# Varying a minibinder against a carboxymuconolactone decarboxylase-like protein

The target, a bacterial carboxymuconolactone decarboxylase-like domain-containing protein: MAYLPDIYQQFRKDFPEVNAAHEALSTKLHEEGPLDQRSRRLVKLGLAVGSQSQGAVRSHVRRALDEEFTPAEIEHAIVLGLTSVGFPAMIAALQWARDVFAARS

The starting 74-residue minibinder: EEELVRELESYEPKNRRVMAEEIFARQLKEKAKEKGIKLSEDIEDFIMDQFTKPLNARPNMTPREKVRLILSML

Backbone model:
Amino acid sequence: MAYLPDIYQQFRKDFPEVNAAHEALSTKLHEEGPLDQRSRRLVKLGLAVGSQSQGAVRSHVRRALDEEFTPAEIEHAIVLGLTSVGFPAMIAALQWARDVFAARS
Amino acid sequence: EEELVRELESYEPKNRRVMAEEIFARQLKEKAKEKGIKLSEDIEDFIMDQFTKPLNARPNMTPREKVRLILSML
């Protein structure tokens, strides 16, 4: 039975040094700089909105809720993307966020 | 399996796909921690998309079928 997606497992086996470097880089990106966790979450959410990935947007919405952002704050962050990523990406992300809010209420 | 099916059935039908995503995310984090694997957020986002696509492609899955999808990917 597959543990994690097979392609990710293959990547870890085939490129272990690249994988290790990626993990180290991710840690440094999170730690090195003046932004606090709440600011970093909003940046990551905005980037996810631009990717048009339903899974990524909802994941960052859930993390933001767990980090005590309000629905209003999360929606404002998504709407701010309108003039950078365009209306279709922004409105899809807004719907995806509201689906999470509704499921949790 | 049965505990997860009961959990998913406890949610309103309209919310079950979103809650299946939450269950998958929780199980993913537990399995990664159990195996000592550090999942950066970009890898988690990739994995969430791997789950969300088949979940959306078959909108008529029962709660048990959704749970089997979750477990098949972990």

The site combined a basic patch on the target (R41, K44, R58, R62, R63, R104), a shallow stretch from S53 to A56, and a greasier N-terminal segment (Y3, L4, P5, I7, Y8). The binder met it mainly with helices 2 and 3 and the loop between them. All structures and effects on binding here are a model's predictions, not measurements. Every change was made in the binder, starting from the best design so far.

## The basic patch and its borders

After E21R/E44K/L74I, the binder was predicted to hold the target far more loosely than the starting design did. The model could not place it reliably. Binder E21 had paired with the target's R58 and R62, and E44 with its R63, so the reversed charges probably met repulsion.

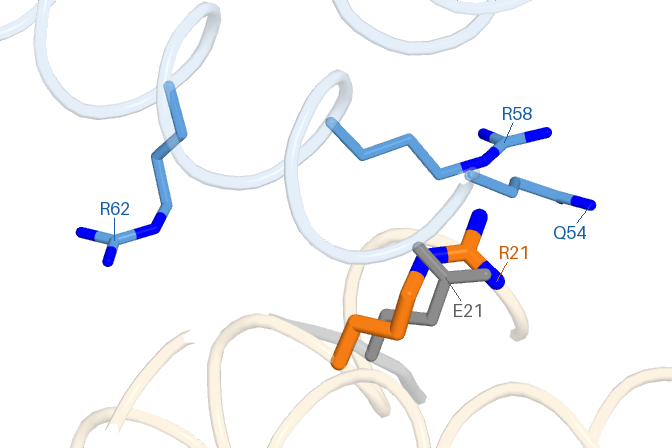
E21R beside the target's Q54, R58 and R62, with the old side chain gray, the new one orange and target residues blue. The close-ups each come from a single predicted structure, whose polar contacts are dashed; the description keeps to bonds found in a majority of the models.

With K38R/D49A/L74I, the binder was expected to bind about as tightly. Loop residue K38 gave up its hydrogen bond to the target's T27, and D49, in helix 3, those to S53 and the G55 backbone. These bonds seemed dispensable in this combination, and the starting design was kept.

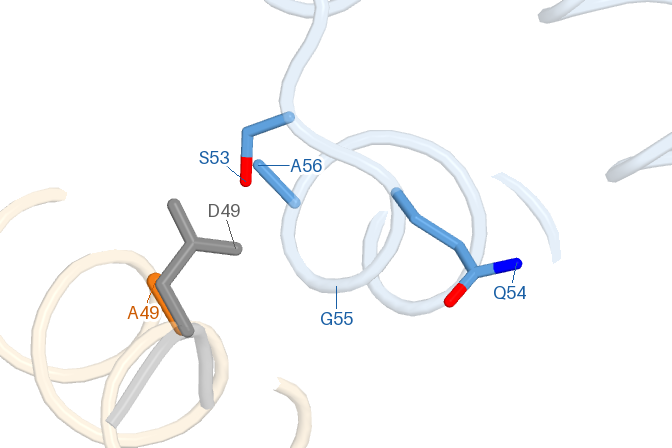
D49A near the target's S53, Q54, G55 and A56.

M19Y/E22K/E41R/N56H made the predicted interaction far weaker. No dependable binding mode emerged. Binder E22 had formed salt bridges with the target's R62 and R104, and E41 with its R41, K44 and R63. Putting positive charges there was the likeliest fault, though the other changes could have contributed.

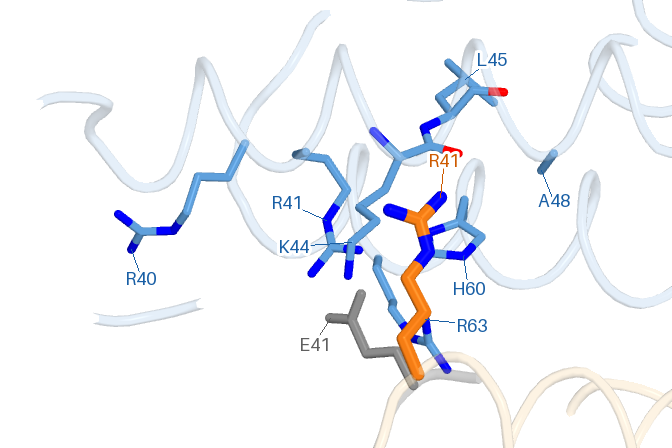
E41R, with the variant laid onto the earlier design's pose, near the target's R41, K44, H60 and R63.

For N15G/K35R/K38V/S72T, the computed verdict was worse. Binder G15 and R35 only grazed the target's A103 and Y3, where their predecessors had rested, and V38 could not hydrogen-bond to its T27. Several small losses may have added up.

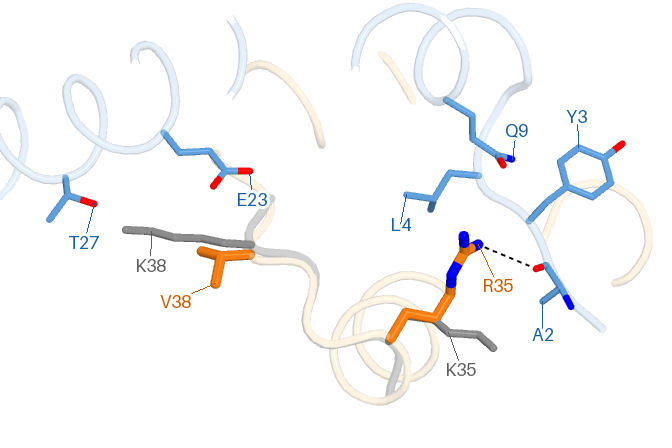
K35R and K38V with the target's Y3, L4, E23 and T27.

After F24Y, the modelled grip was about the same. This helix 2 position had made no lasting contact, and the tyrosine merely brushed the target's L4, while some contacts with its Y3 and P5 slipped. The change was not kept.

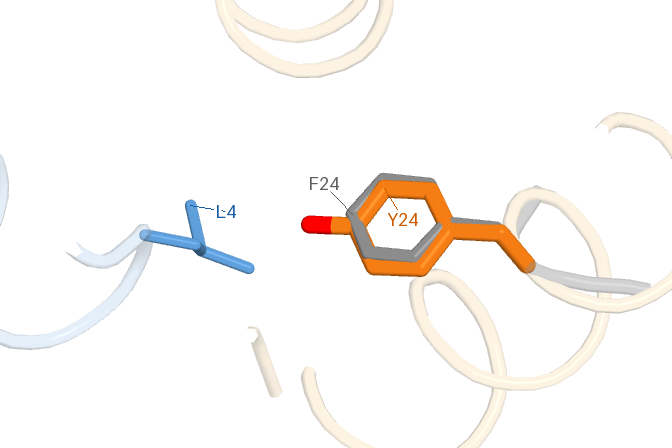
F24Y near the target's L4.

With E21Q/D49G/L74S, the binder was expected to bind less tightly. Binder Q21 still lay against the target's R58, but a neutral amide could not keep the salt bridges to R58 and R62. Position 49 had lost its hydrogen bonds earlier without apparent cost, which pointed to the missing charge, although glycine may also have loosened helix 3.

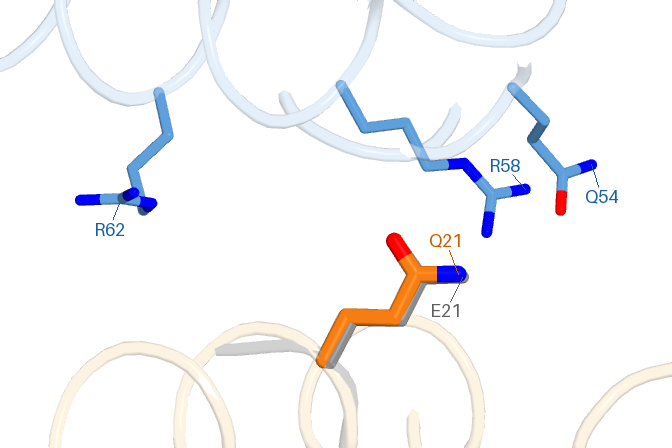
E21Q with the target's Q54, R58 and R62.

A32F/I37N/L39I/D45Y weakened the predicted interaction. Binder F32 reached the target's L4, and Y45 spread over A56, S59 and H60, but the salt bridge to R63 went. The binder's loop also let go of the target's Y3 and Y8. The added aromatic surface apparently did not repay those losses.

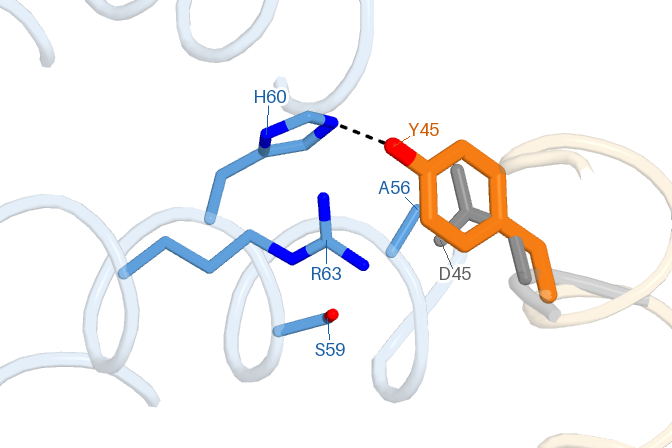
D45Y with the target's A56, S59, H60 and R63.

E21Q/I37F/E41L came out far worse in the prediction. The binder found no convincing position. Removing its acids at both 21 and 41 plausibly undid much of the attraction to the basic patch, though the bulkier loop residue could share the blame.

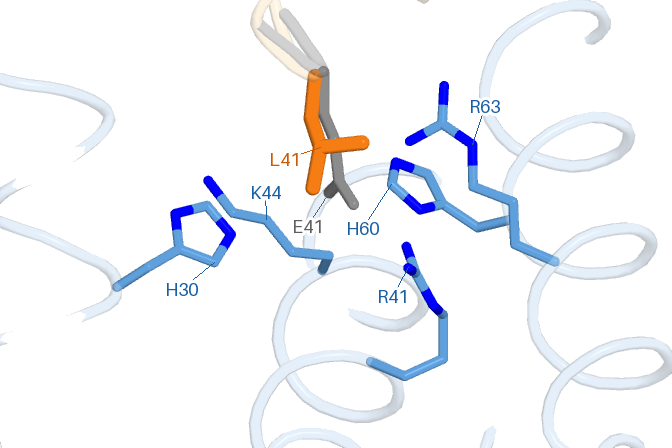
E41L among the target's R41, K44, H60 and R63.

## The target's N-terminal segment

After N15Y/I47F/Q50L/L71K, the binder was predicted to hold on more tightly. In helix 3, I47 had touched only the target's P5, whereas F47 reached L4, P5 and Y8. In helix 2, Y15 covered the target's A102 as well as A103. L50 and K71 made no persistent contact here, so the rings covering nonpolar surface were the likelier source of the gain. All four changes were carried forward.

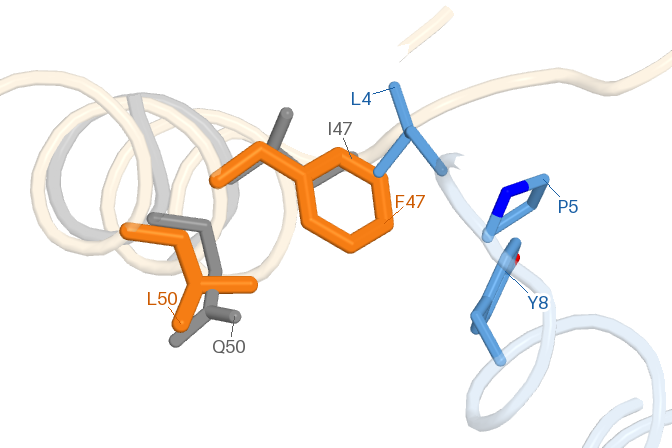
I47F and Q50L with the target's L4, P5 and Y8.

With L28V/T52V/M73F, the binder was again expected to bind more tightly. F73, near the binder's C-terminus, settled against the target's P5, and V52 in helix 3 against its Q54, where the old residues had made only glancing contacts. V28 stayed marginal. Closer packing was a reasonable explanation, and this variant became the best design so far.

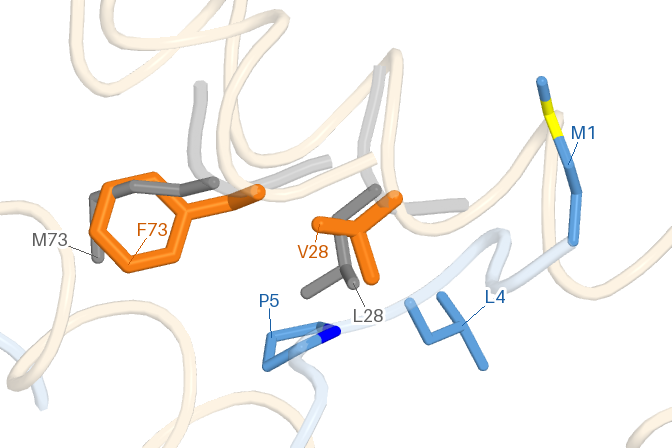
M73F and L28V near the target's M1, L4 and P5.

## Around the target's arginines and G55

V18E/M19G/K35E left the predicted interaction neither stronger nor weaker. Binder V18 had lain against the target's D99, V100 and A103. Glutamate gained a salt bridge to R58 but came close to the acidic D99 and lost the backbone hydrogen bond to R62. Binder G19 and E35 lost contact with the target. Gains and losses perhaps cancelled, and nothing was kept.

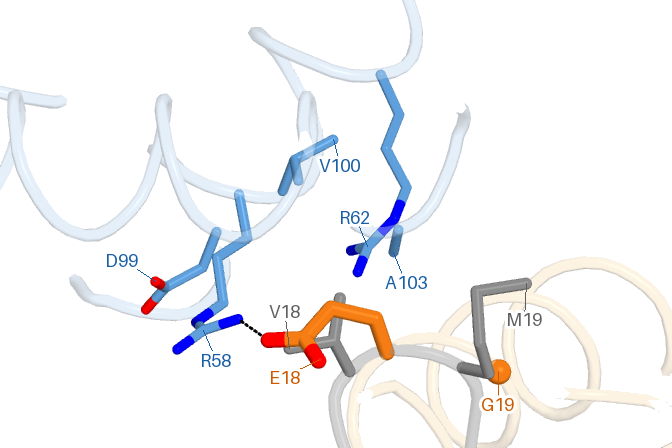
V18E and M19G with the target's R58, R62, D99, V100 and A103.

The computed result for E22I/K31R/E41L/F73V was far worse. Binder I22 still touched the target's R62, and L41 lay against its K44 and H60, but the salt bridges from both positions were gone. V73 also fell away from the target's P5. Nonpolar contact seemed a poor substitute for charge pairing on this patch.

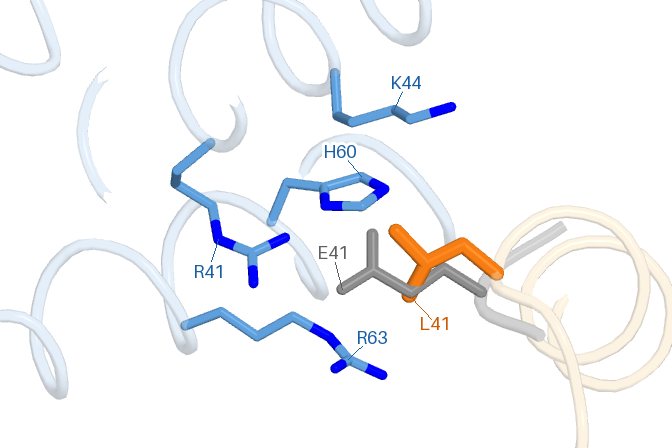
E41L with the target's R41, K44, H60 and R63.

After V18D, the modelled hold was tighter than in the best design so far. The aspartate formed salt bridges with the target's R58 and R62 while keeping the backbone hydrogen bond to R62 and the contact with A103. Shorter than glutamate, it appeared to reach the arginines without crowding the target's D99. This single change was carried forward.

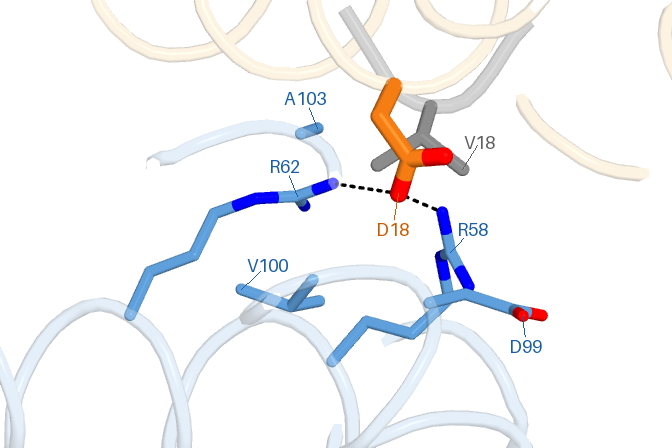
V18D with the target's R58, R62, D99, V100 and A103.

With R17Y/M48R/L74I, the binder was expected to bind far less tightly. Y17 removed a positive charge near the target's R58 and hydrogen-bonded to its Q54. But R48, replacing a helix 3 methionine that had rested on the target's G55, brought a new positive charge close to R62, and binder E22 lost its salt bridge to R104. Position 48 was the main suspect, whether through charge or size.

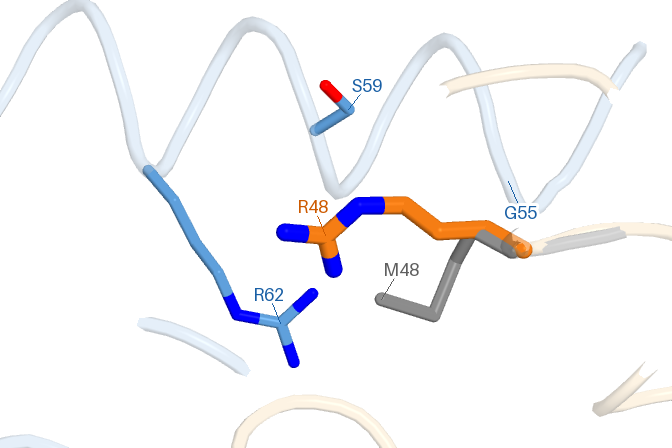
M48R with the target's G55, S59 and R62.

D18E/K35E/K38F/M48Q made the predicted interaction far weaker. Binder E18 lost the target's R62 and again approached its D99. Q48 hydrogen-bonded to that arginine, while the salt bridge to it from binder E22 disappeared. A new contact between F38 and the target's E23 did not make up for what looked like a disturbed network around R62.

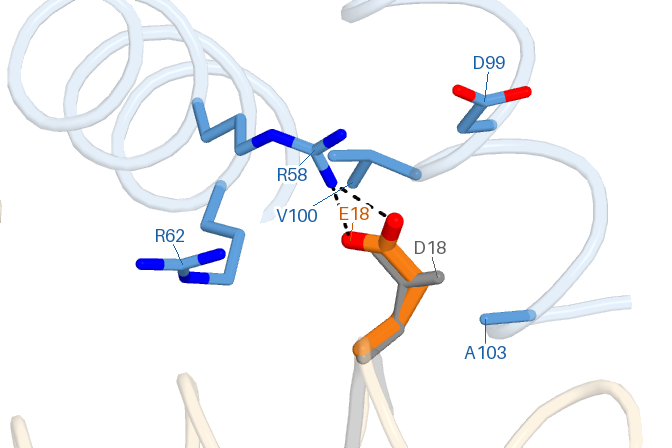
D18E with the target's R58, R62, D99, V100 and A103.

M48F on its own was computed to be far worse. The ring kept contact with the target's G55 and added S59, while binder D18 lost its backbone hydrogen bond to R62. Those modest differences did not explain so large a drop. Possibly the spot needed methionine's slim, flexible, nonpolar side chain.

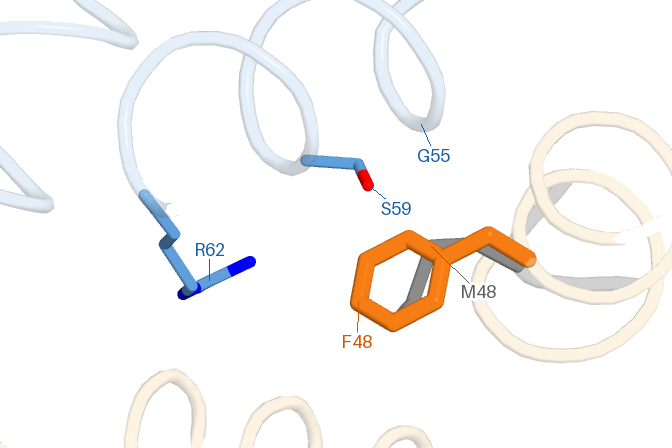
M48F with the target's G55, S59 and R62.

## The binder's loop and helix 3

After K35R/I37L/F46L, the binder was predicted to hold on more loosely. R35 kept the contact with the target's Y3. Loop residue I37, however, had nestled against the target's Y3, Y8 and R12, and leucine only skimmed L4 and R12. L46 no longer reached the target's I7. Even these conservative swaps seemed to spoil the fit.

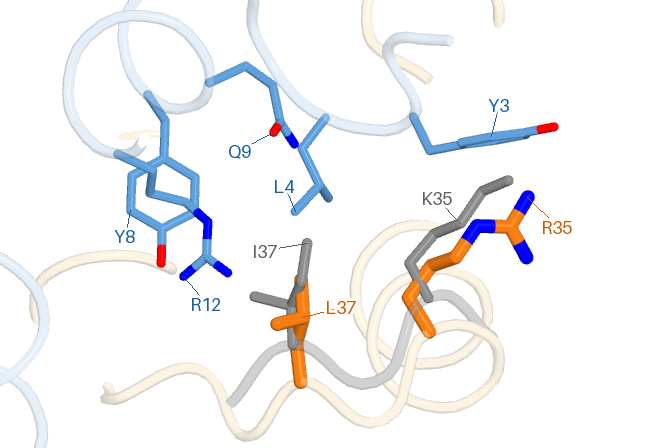
I37L and K35R with the target's Y3, L4, Y8 and R12.

With E22I/I37K/M48I/D49S, the binder was expected to bind far less tightly. The model gave no trustworthy complex to inspect. The variant removed an acid facing the target's R62, put a charge beside its Y3, Y8 and R12, and replaced the methionine over its G55, so no single cause could be assigned.

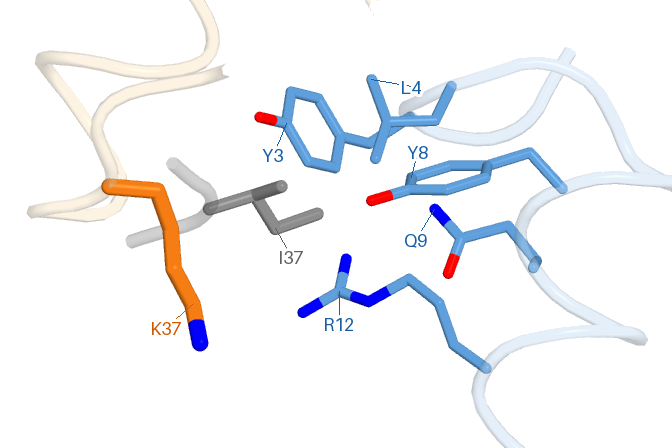
I37K near the target's Y3, L4, Y8 and R12.

F46E weakened the predicted interaction. The glutamate lost the ring's contact with the target's I7. Nearby, the salt bridge to the target's K44 passed from binder E41 to D42, which lost its hydrogen bond to the target's H22. As with leucine, the phenylalanine's reach was probably what was missing.

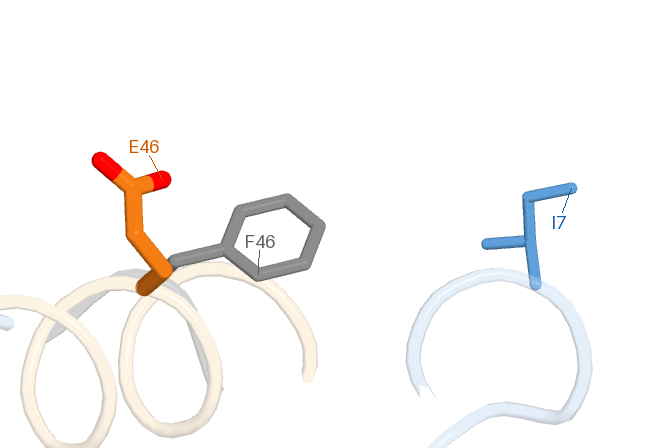
F46E near the target's I7.

## What this target wants

The best design overall carried N15Y/V18D/L28V/I47F/Q50L/T52V/L71K/M73F and was predicted to bind far better than the start, with a confidently modelled interface.

Its sequence: EEELVRELESYEPKYRRDMAEEIFARQVKEKAKEKGIKLSEDIEDFFMDLFVKPLNARPNMTPREKVRLIKSFL

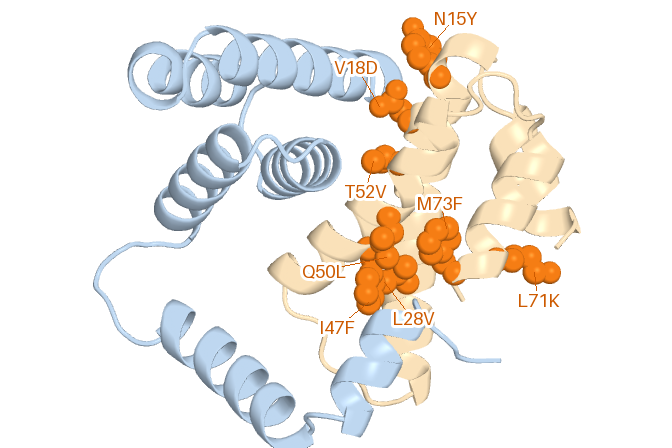
The whole final complex, with the target pale blue, the binder pale orange and side chains that differ from the start as orange spheres.

The predictions favor acids facing the basic patch: binder D18, E21 and E22 toward the target's R58 and R62, and E41, E44 and D45 toward its R63, with E41 also reaching the target's R41 and K44. Aspartate looked better suited than glutamate at 18, the only one of these positions changed in isolation.

Against the target's N-terminal segment, they favor well-fitted hydrophobic residues: isoleucine at binder position 37 and phenylalanine at 46, 47 and 73. Y15 over the target's A102 and A103, and V52 against its Q54, also belonged to improved variants, though, like F47 and F73, they arrived with other changes.

They argue against neutralizing or reversing the acids on the basic patch, shrinking or charging position 46, and replacing I37 or M48. Every variant that altered either of the last two was predicted to bind worse, and at 48 a bulkier ring alone was enough.